Designing a minibinder against a Fusobacterium C-GCAxxG-C-C family protein

The target is a C-GCAxxG-C-C family protein from Fusobacterium sp., possibly just one domain of it: MNVKQEVQEVSVKKVIKDAEDLFGGFYCSEAVVSSIRSNFELDIPEEVIKMASGFPVGIGGAKCLCGAVSGGVLALGIFFGRSTPNDPKVKKLMELTKELHDWFKVANGKNSLCCRVLTREFDMIKAEHKEQCTLFTGLVAGKVAEIIIRELNLKNLDN

The starting binder is: QKKEKKKKEKKIKQAKENAKESFKRMEKILKLWKKRRFKRELKKDPNKSKKDIKKEAEKEFKKQIKKAKKFFKREKKRAIKKILA

All structures and binding outcomes here are computer predictions, not measurements.

What does R25F/R40A do to the starting binder? Prediction: The mutant is a poorer predicted binder. On the binder's first helix, R25 forms a salt bridge with target E146, and R40 hydrogen-bonds to the backbone of target E121. Neither new side chain can do the same, and the mutant cannot be placed reliably.

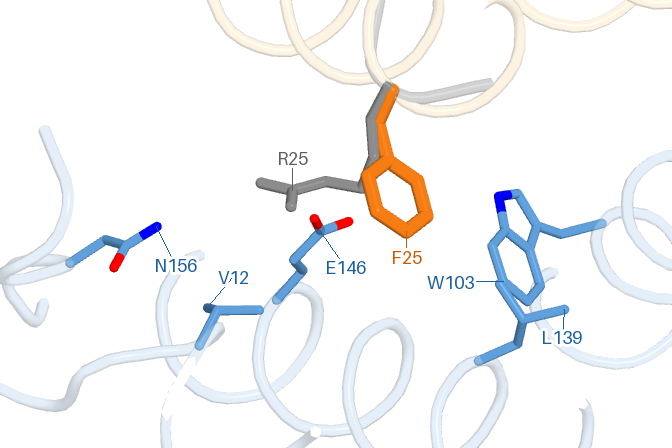
R25F overlaid on the earlier pose near target W103, L139 and E146, with the old side chain gray, the new one orange and target residues blue. Throughout, dashed lines are the polar contacts of just the one model drawn; a bond that most other predictions lack is treated as absent in the text.

How does M26F/L32E fare? Prediction: It is predicted to destabilize the complex, leaving the pose uncertain. Both changes are in the first helix, where M26 rests on target W103, V106 and A107, and L32 on target L135. A rigid ring may fit worse than flexible methionine, or a charge may be unwelcome beside leucine.

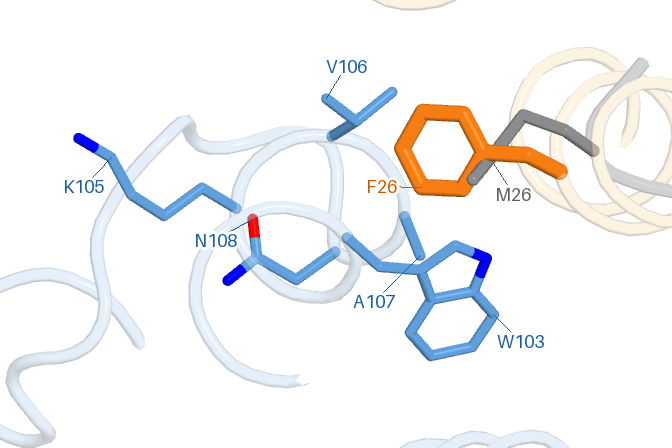
M26F overlaid on the earlier pose, beside target W103, V106 and A107.

What about F71Y/F72V, on the second helix? Prediction: This is a far better predicted binder, and it becomes the parent sequence. Y71 keeps the phenylalanine's packing on target W103 and V106, drops D102, and gains a hydrogen bond to the W103 backbone. V72 gives up its predecessor's contact with W103, while binder S22 gains a hydrogen bond to that tryptophan. The added polar contacts may explain the gain, though neither change is tested alone.

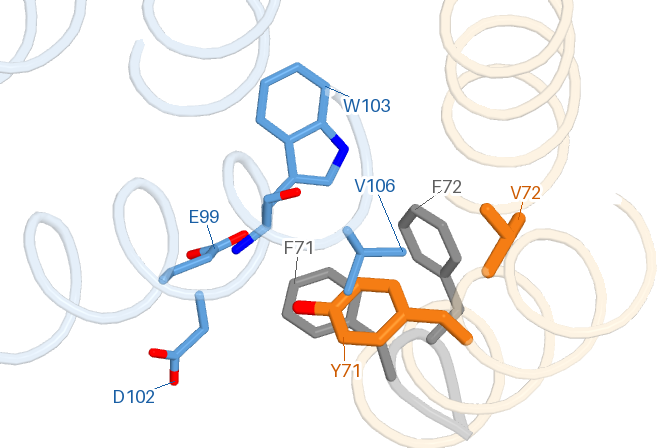
F71Y/F72V with target E99, D102, W103 and V106.

What happens with E21L/R40W? Prediction: The changes are predicted to destabilize the complex. Binder position 21 only grazes the target either way. R40, however, now makes both a salt bridge and a backbone hydrogen bond with E121 in a target loop. Tryptophan lies against target F122 and D123 but replaces neither bond, which is the likelier cost.

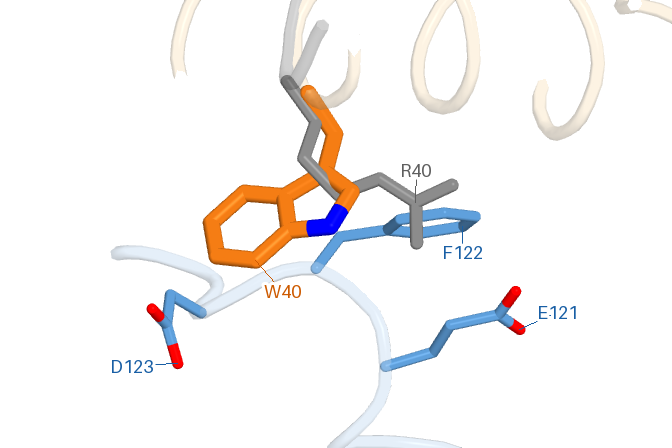
R40W beside target E121, F122 and D123.

And R37M/R40N? Prediction: The mutant is a much poorer predicted binder. In the parent sequence, both arginines pair with target E121 and lean on F122. N40 keeps the backbone hydrogen bond and the packing, while M37 only brushes F122. Neither salt bridge survives, suggesting that this loop favors positive charge.

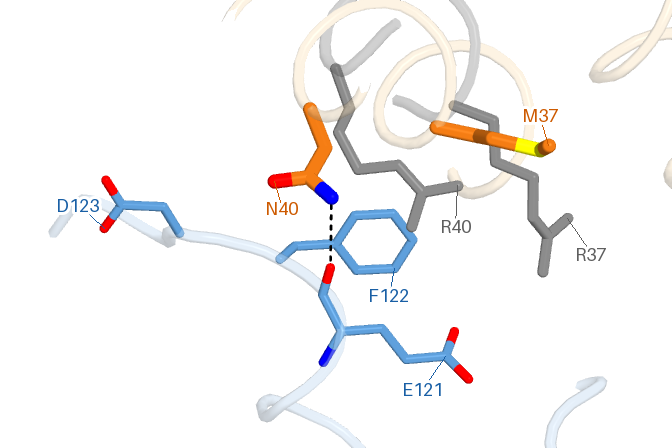
R37M/R40N beside target E121, F122 and D123.

Where does N18T/K67R lead? Prediction: These changes are predicted to stabilize the complex, and both enter the parent sequence. T18, in the first helix, sits against target E146 just as asparagine does. Position 67, in the second, makes no lasting contact as lysine or arginine. The contacts do not explain the gain.

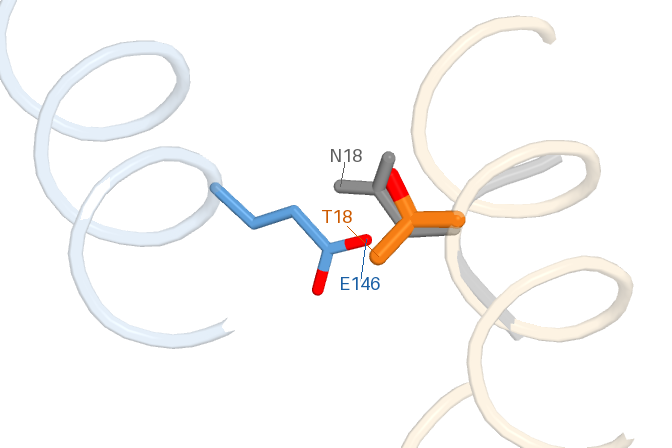
N18T next to target E146.

What is the effect of R25L/I29V? Prediction: It is predicted to destabilize the complex severely, and no dependable pose emerges. Leucine cannot reproduce R25's salt bridge with target E146. Valine shortens I29, which lies on target N108, L135 and F136. Either loss could contribute.

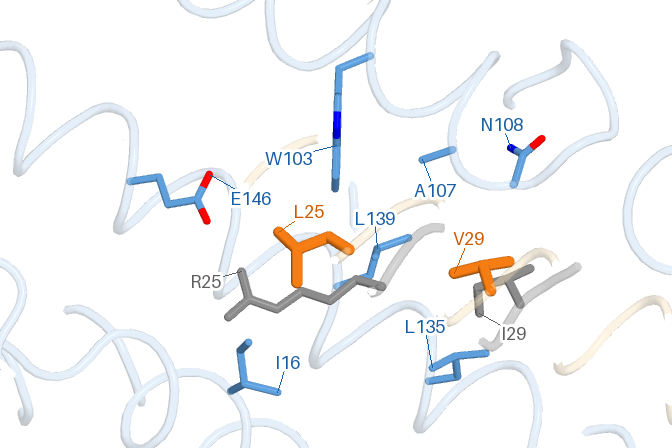
R25L/I29V among target I16, N108, L135, L139 and E146.

How about I29V/L32F? Prediction: This mutant is a far poorer predicted binder. V29 touches target N108 and L139, while F32 extends the leucine's contact with target E131 to Q132 and L135. Binder R36 meanwhile loses its bonds to E131 and Q132 and pairs with E128. The larger ring may be displacing that arginine.

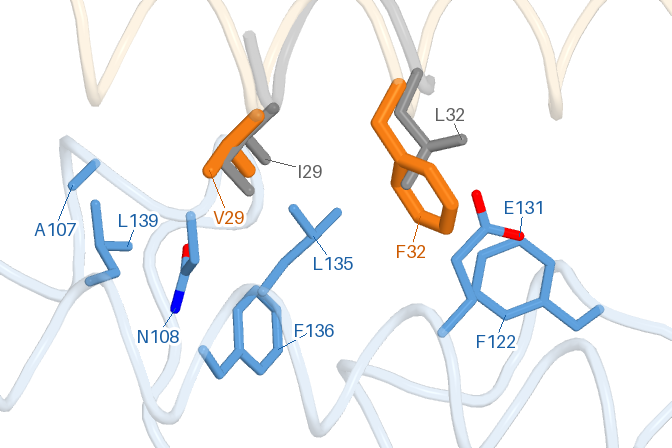
I29V/L32F with target N108, E131, L135 and L139.

What does S22E/L32F do? Prediction: The pair is predicted to destabilize the complex strongly, and the binding mode is unresolved. Glutamate replaces the small serine that hydrogen-bonds to target W103, and phenylalanine again adds bulk beside target E131. Crowding at either site is plausible.

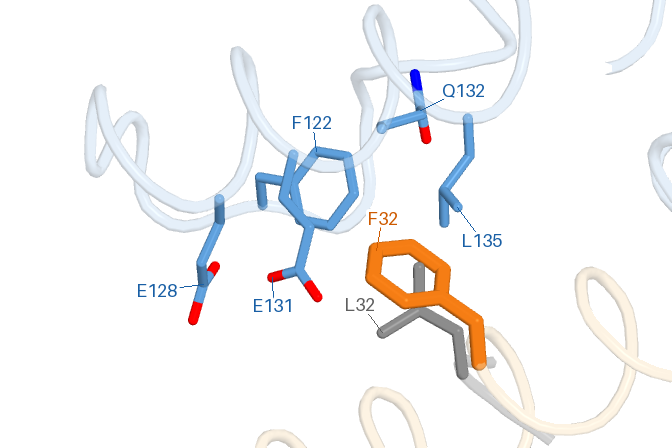
L32F near target E128, E131, Q132 and L135.

What comes of I12V/R36N? Prediction: The result is a much poorer predicted binder with no trustworthy placement. I12 has no regular contact with the target. R36 packs on target F122, hydrogen-bonds to Q132 and the E128 backbone, and forms a salt bridge with E131. Short, neutral asparagine probably cannot span that network.

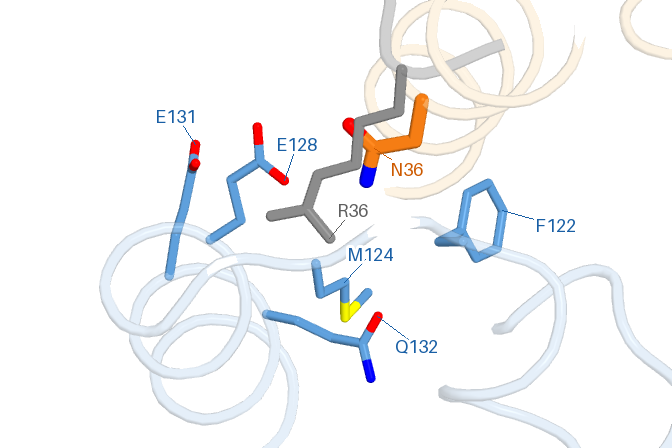
R36N near target F122, E128, E131 and Q132.

How does A15E/S22E compare with the parent sequence? Prediction: It is a poorer predicted binder. E15 just reaches target R150, where alanine makes no stable contact. E22 trades the hydrogen bond with target W103 for a salt bridge with K143, but sits near the like-charged E146. Binder E75 loses its own bridge to K143, and Y71 its bond to the W103 backbone, so the new pairing seems to cost more than it brings.

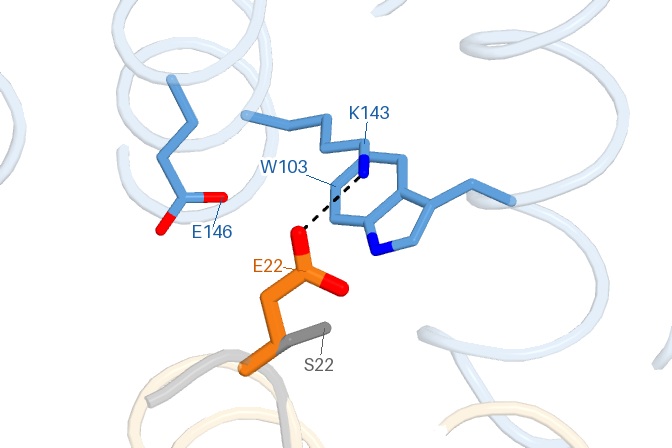
S22E among target W103, K143 and E146.

What about W33N/N47G? Prediction: The predicted stability of the complex is essentially unchanged, and the parent sequence stays. N33 keeps the tryptophan's hydrogen bond to the target N108 backbone but loses its packing on K110, F122, Q132 and F136. Position 47, in a binder loop, stays clear of the target. The ring appears dispensable here, perhaps offset by new contacts such as a salt bridge from binder K43 to target D123.

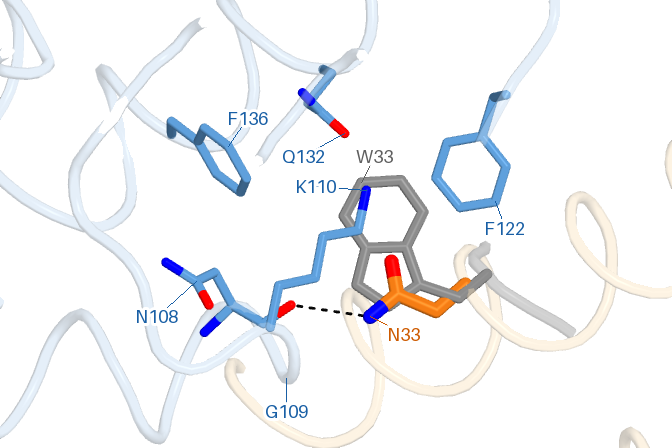
W33N with target N108, K110, F122, Q132 and F136.

What happens with R36I/K39P? Prediction: A large destabilization of the complex is predicted, with no settled pose. Isoleucine cannot make R36's polar bonds to target E128, E131 and Q132. Proline removes K39's salt bridge with E128 and may also distort the binder's first helix.

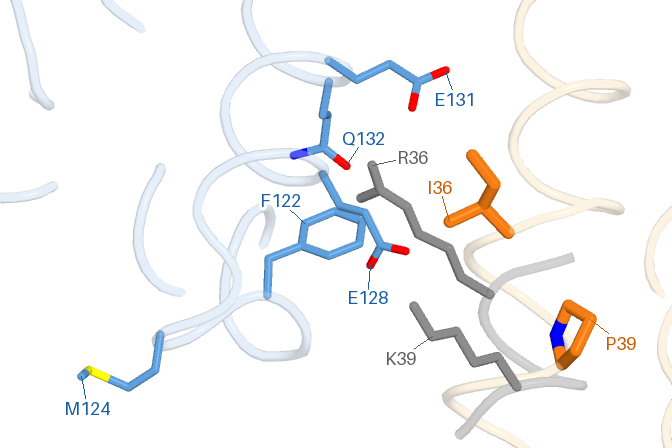
R36I/K39P near target F122, E128, E131 and Q132.

And K28F/K39H? Prediction: This is a poorer predicted binder. F28 lies on target L135, as the lysine already does, while H39 no longer pairs with target E128. Binder R36 also loses its hydrogen bond to target Q132. The ring apparently adds too little to cover these losses.

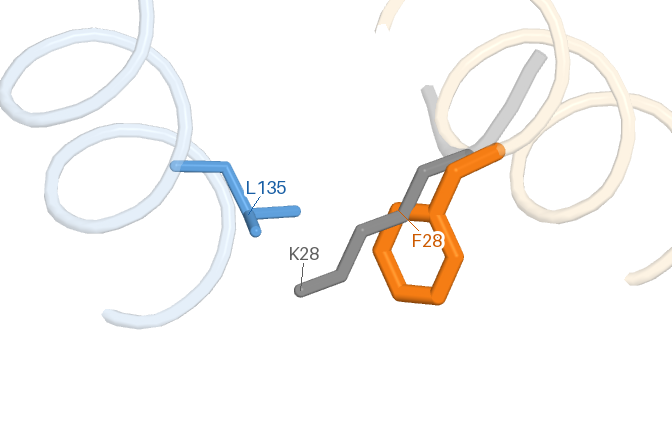
K28F against target L135.

How does R25L/R36N fare? Prediction: The mutant is a far poorer predicted binder, and its position on the target is in doubt. It removes the charges that pair with target E146 and E131, plausibly loosening the first helix at well-separated points.

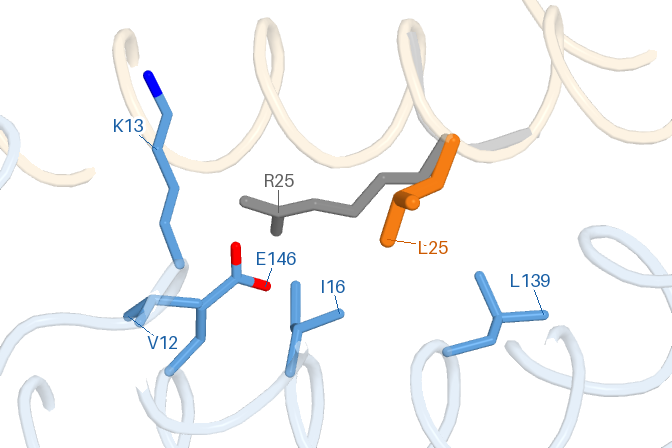
R25L overlaid on the earlier pose, near target I16, L139 and E146.

What does R25F/W33Y do? Prediction: It is predicted to destabilize the complex greatly, leaving no reliable pose. F25 cannot pair with target E146, and Y33 puts a different ring beside target N108 and F136. Since asparagine is tolerated at binder position 33, losing R25 is the stronger suspect, although tyrosine could fit badly too.

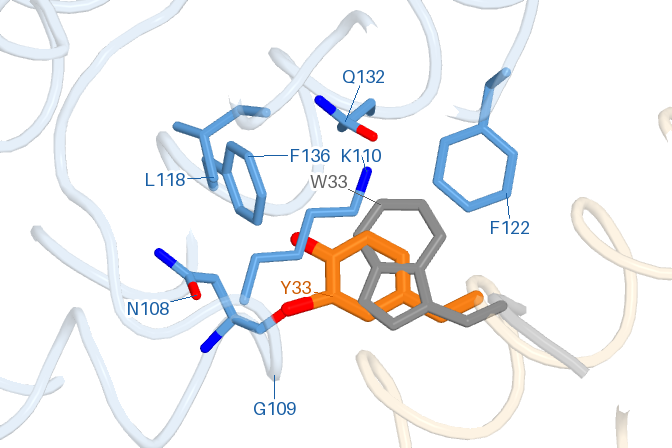
W33Y among target N108, K110, F122 and F136.

What is the effect of R36N/Q64R? Prediction: Again, the mutant is a much poorer predicted binder. On the second helix, R64 keeps the glutamine's hydrogen bond to the target G109 backbone and adds packing there. N36 retains only the contact with target F122. Binder K35 picks up target E131, but that evidently does not make up for the lost arginine network.

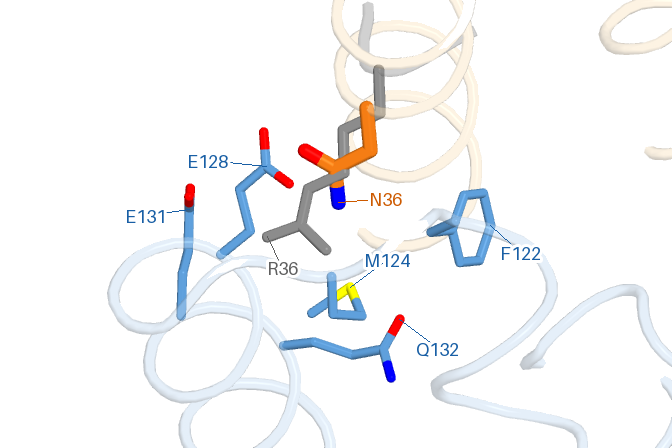
R36N with target F122, E128, E131 and Q132.

What about I29V/A79N? Prediction: These changes are predicted to stabilize the complex, and both are kept. V29 stays on target N108 and L135 but lets go of F136. N79, on the second helix, skims target R150, where alanine has no steady partner, and binder Q14 gains a hydrogen bond to the target L154 backbone. The source of the gain is unclear, but valine's earlier poor showings probably owe more to the accompanying R25L and L32F.

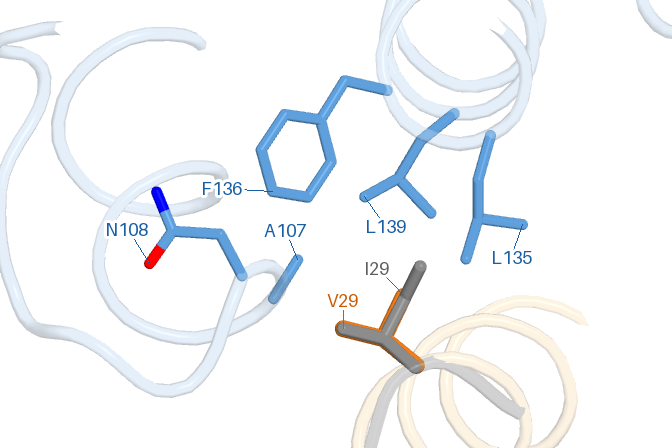
I29V with target N108, L135 and F136.

This mutant is the best design overall, a far better predicted binder than the start, with a confidently modelled interface. It carries N18T/I29V/K67R/F71Y/F72V/A79N and reads: QKKEKKKKEKKIKQAKETAKESFKRMEKVLKLWKKRRFKRELKKDPNKSKKDIKKEAEKEFKKQIKRAKKYVKREKKRNIKKILA

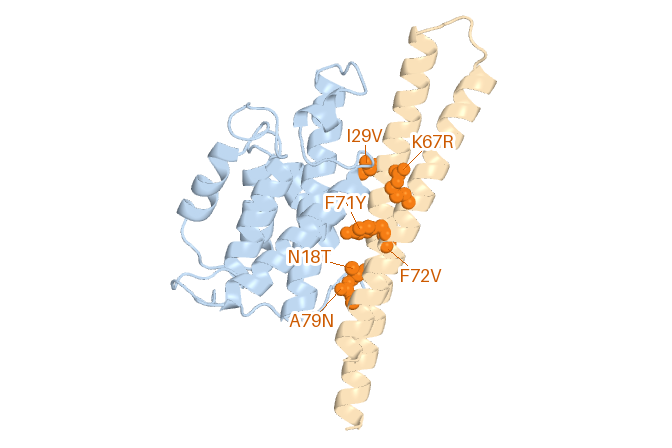
The final complex, with the target pale blue, the binder pale orange and side chains that differ from the start as orange spheres.

The predictions favor long, positive side chains along the binder's first helix: R25 for target E146, R36 for target E128, E131 and Q132, and R37 and R40 for the target's E121 loop. Every mutant that replaces one of these is a poorer predicted binder, though each carries a second change.

Between those charges, the predictions favor moderate nonpolar side chains: M26 on target W103, V106 and A107, valine or isoleucine at binder position 29 against target N108 and L135, and L32 beside target E131. Binder position 33 accepts tryptophan or asparagine, both of which bond to the target N108 backbone. Around target W103, the favored arrangement is a small S22 and an aromatic, hydrogen-bonding Y71, the latter introduced together with V72.

Going by these paired changes, a designer should avoid neutralizing the interface arginines or K39, placing glutamate at binder position 22 or 32, and putting phenylalanine at 26, 28 or 32.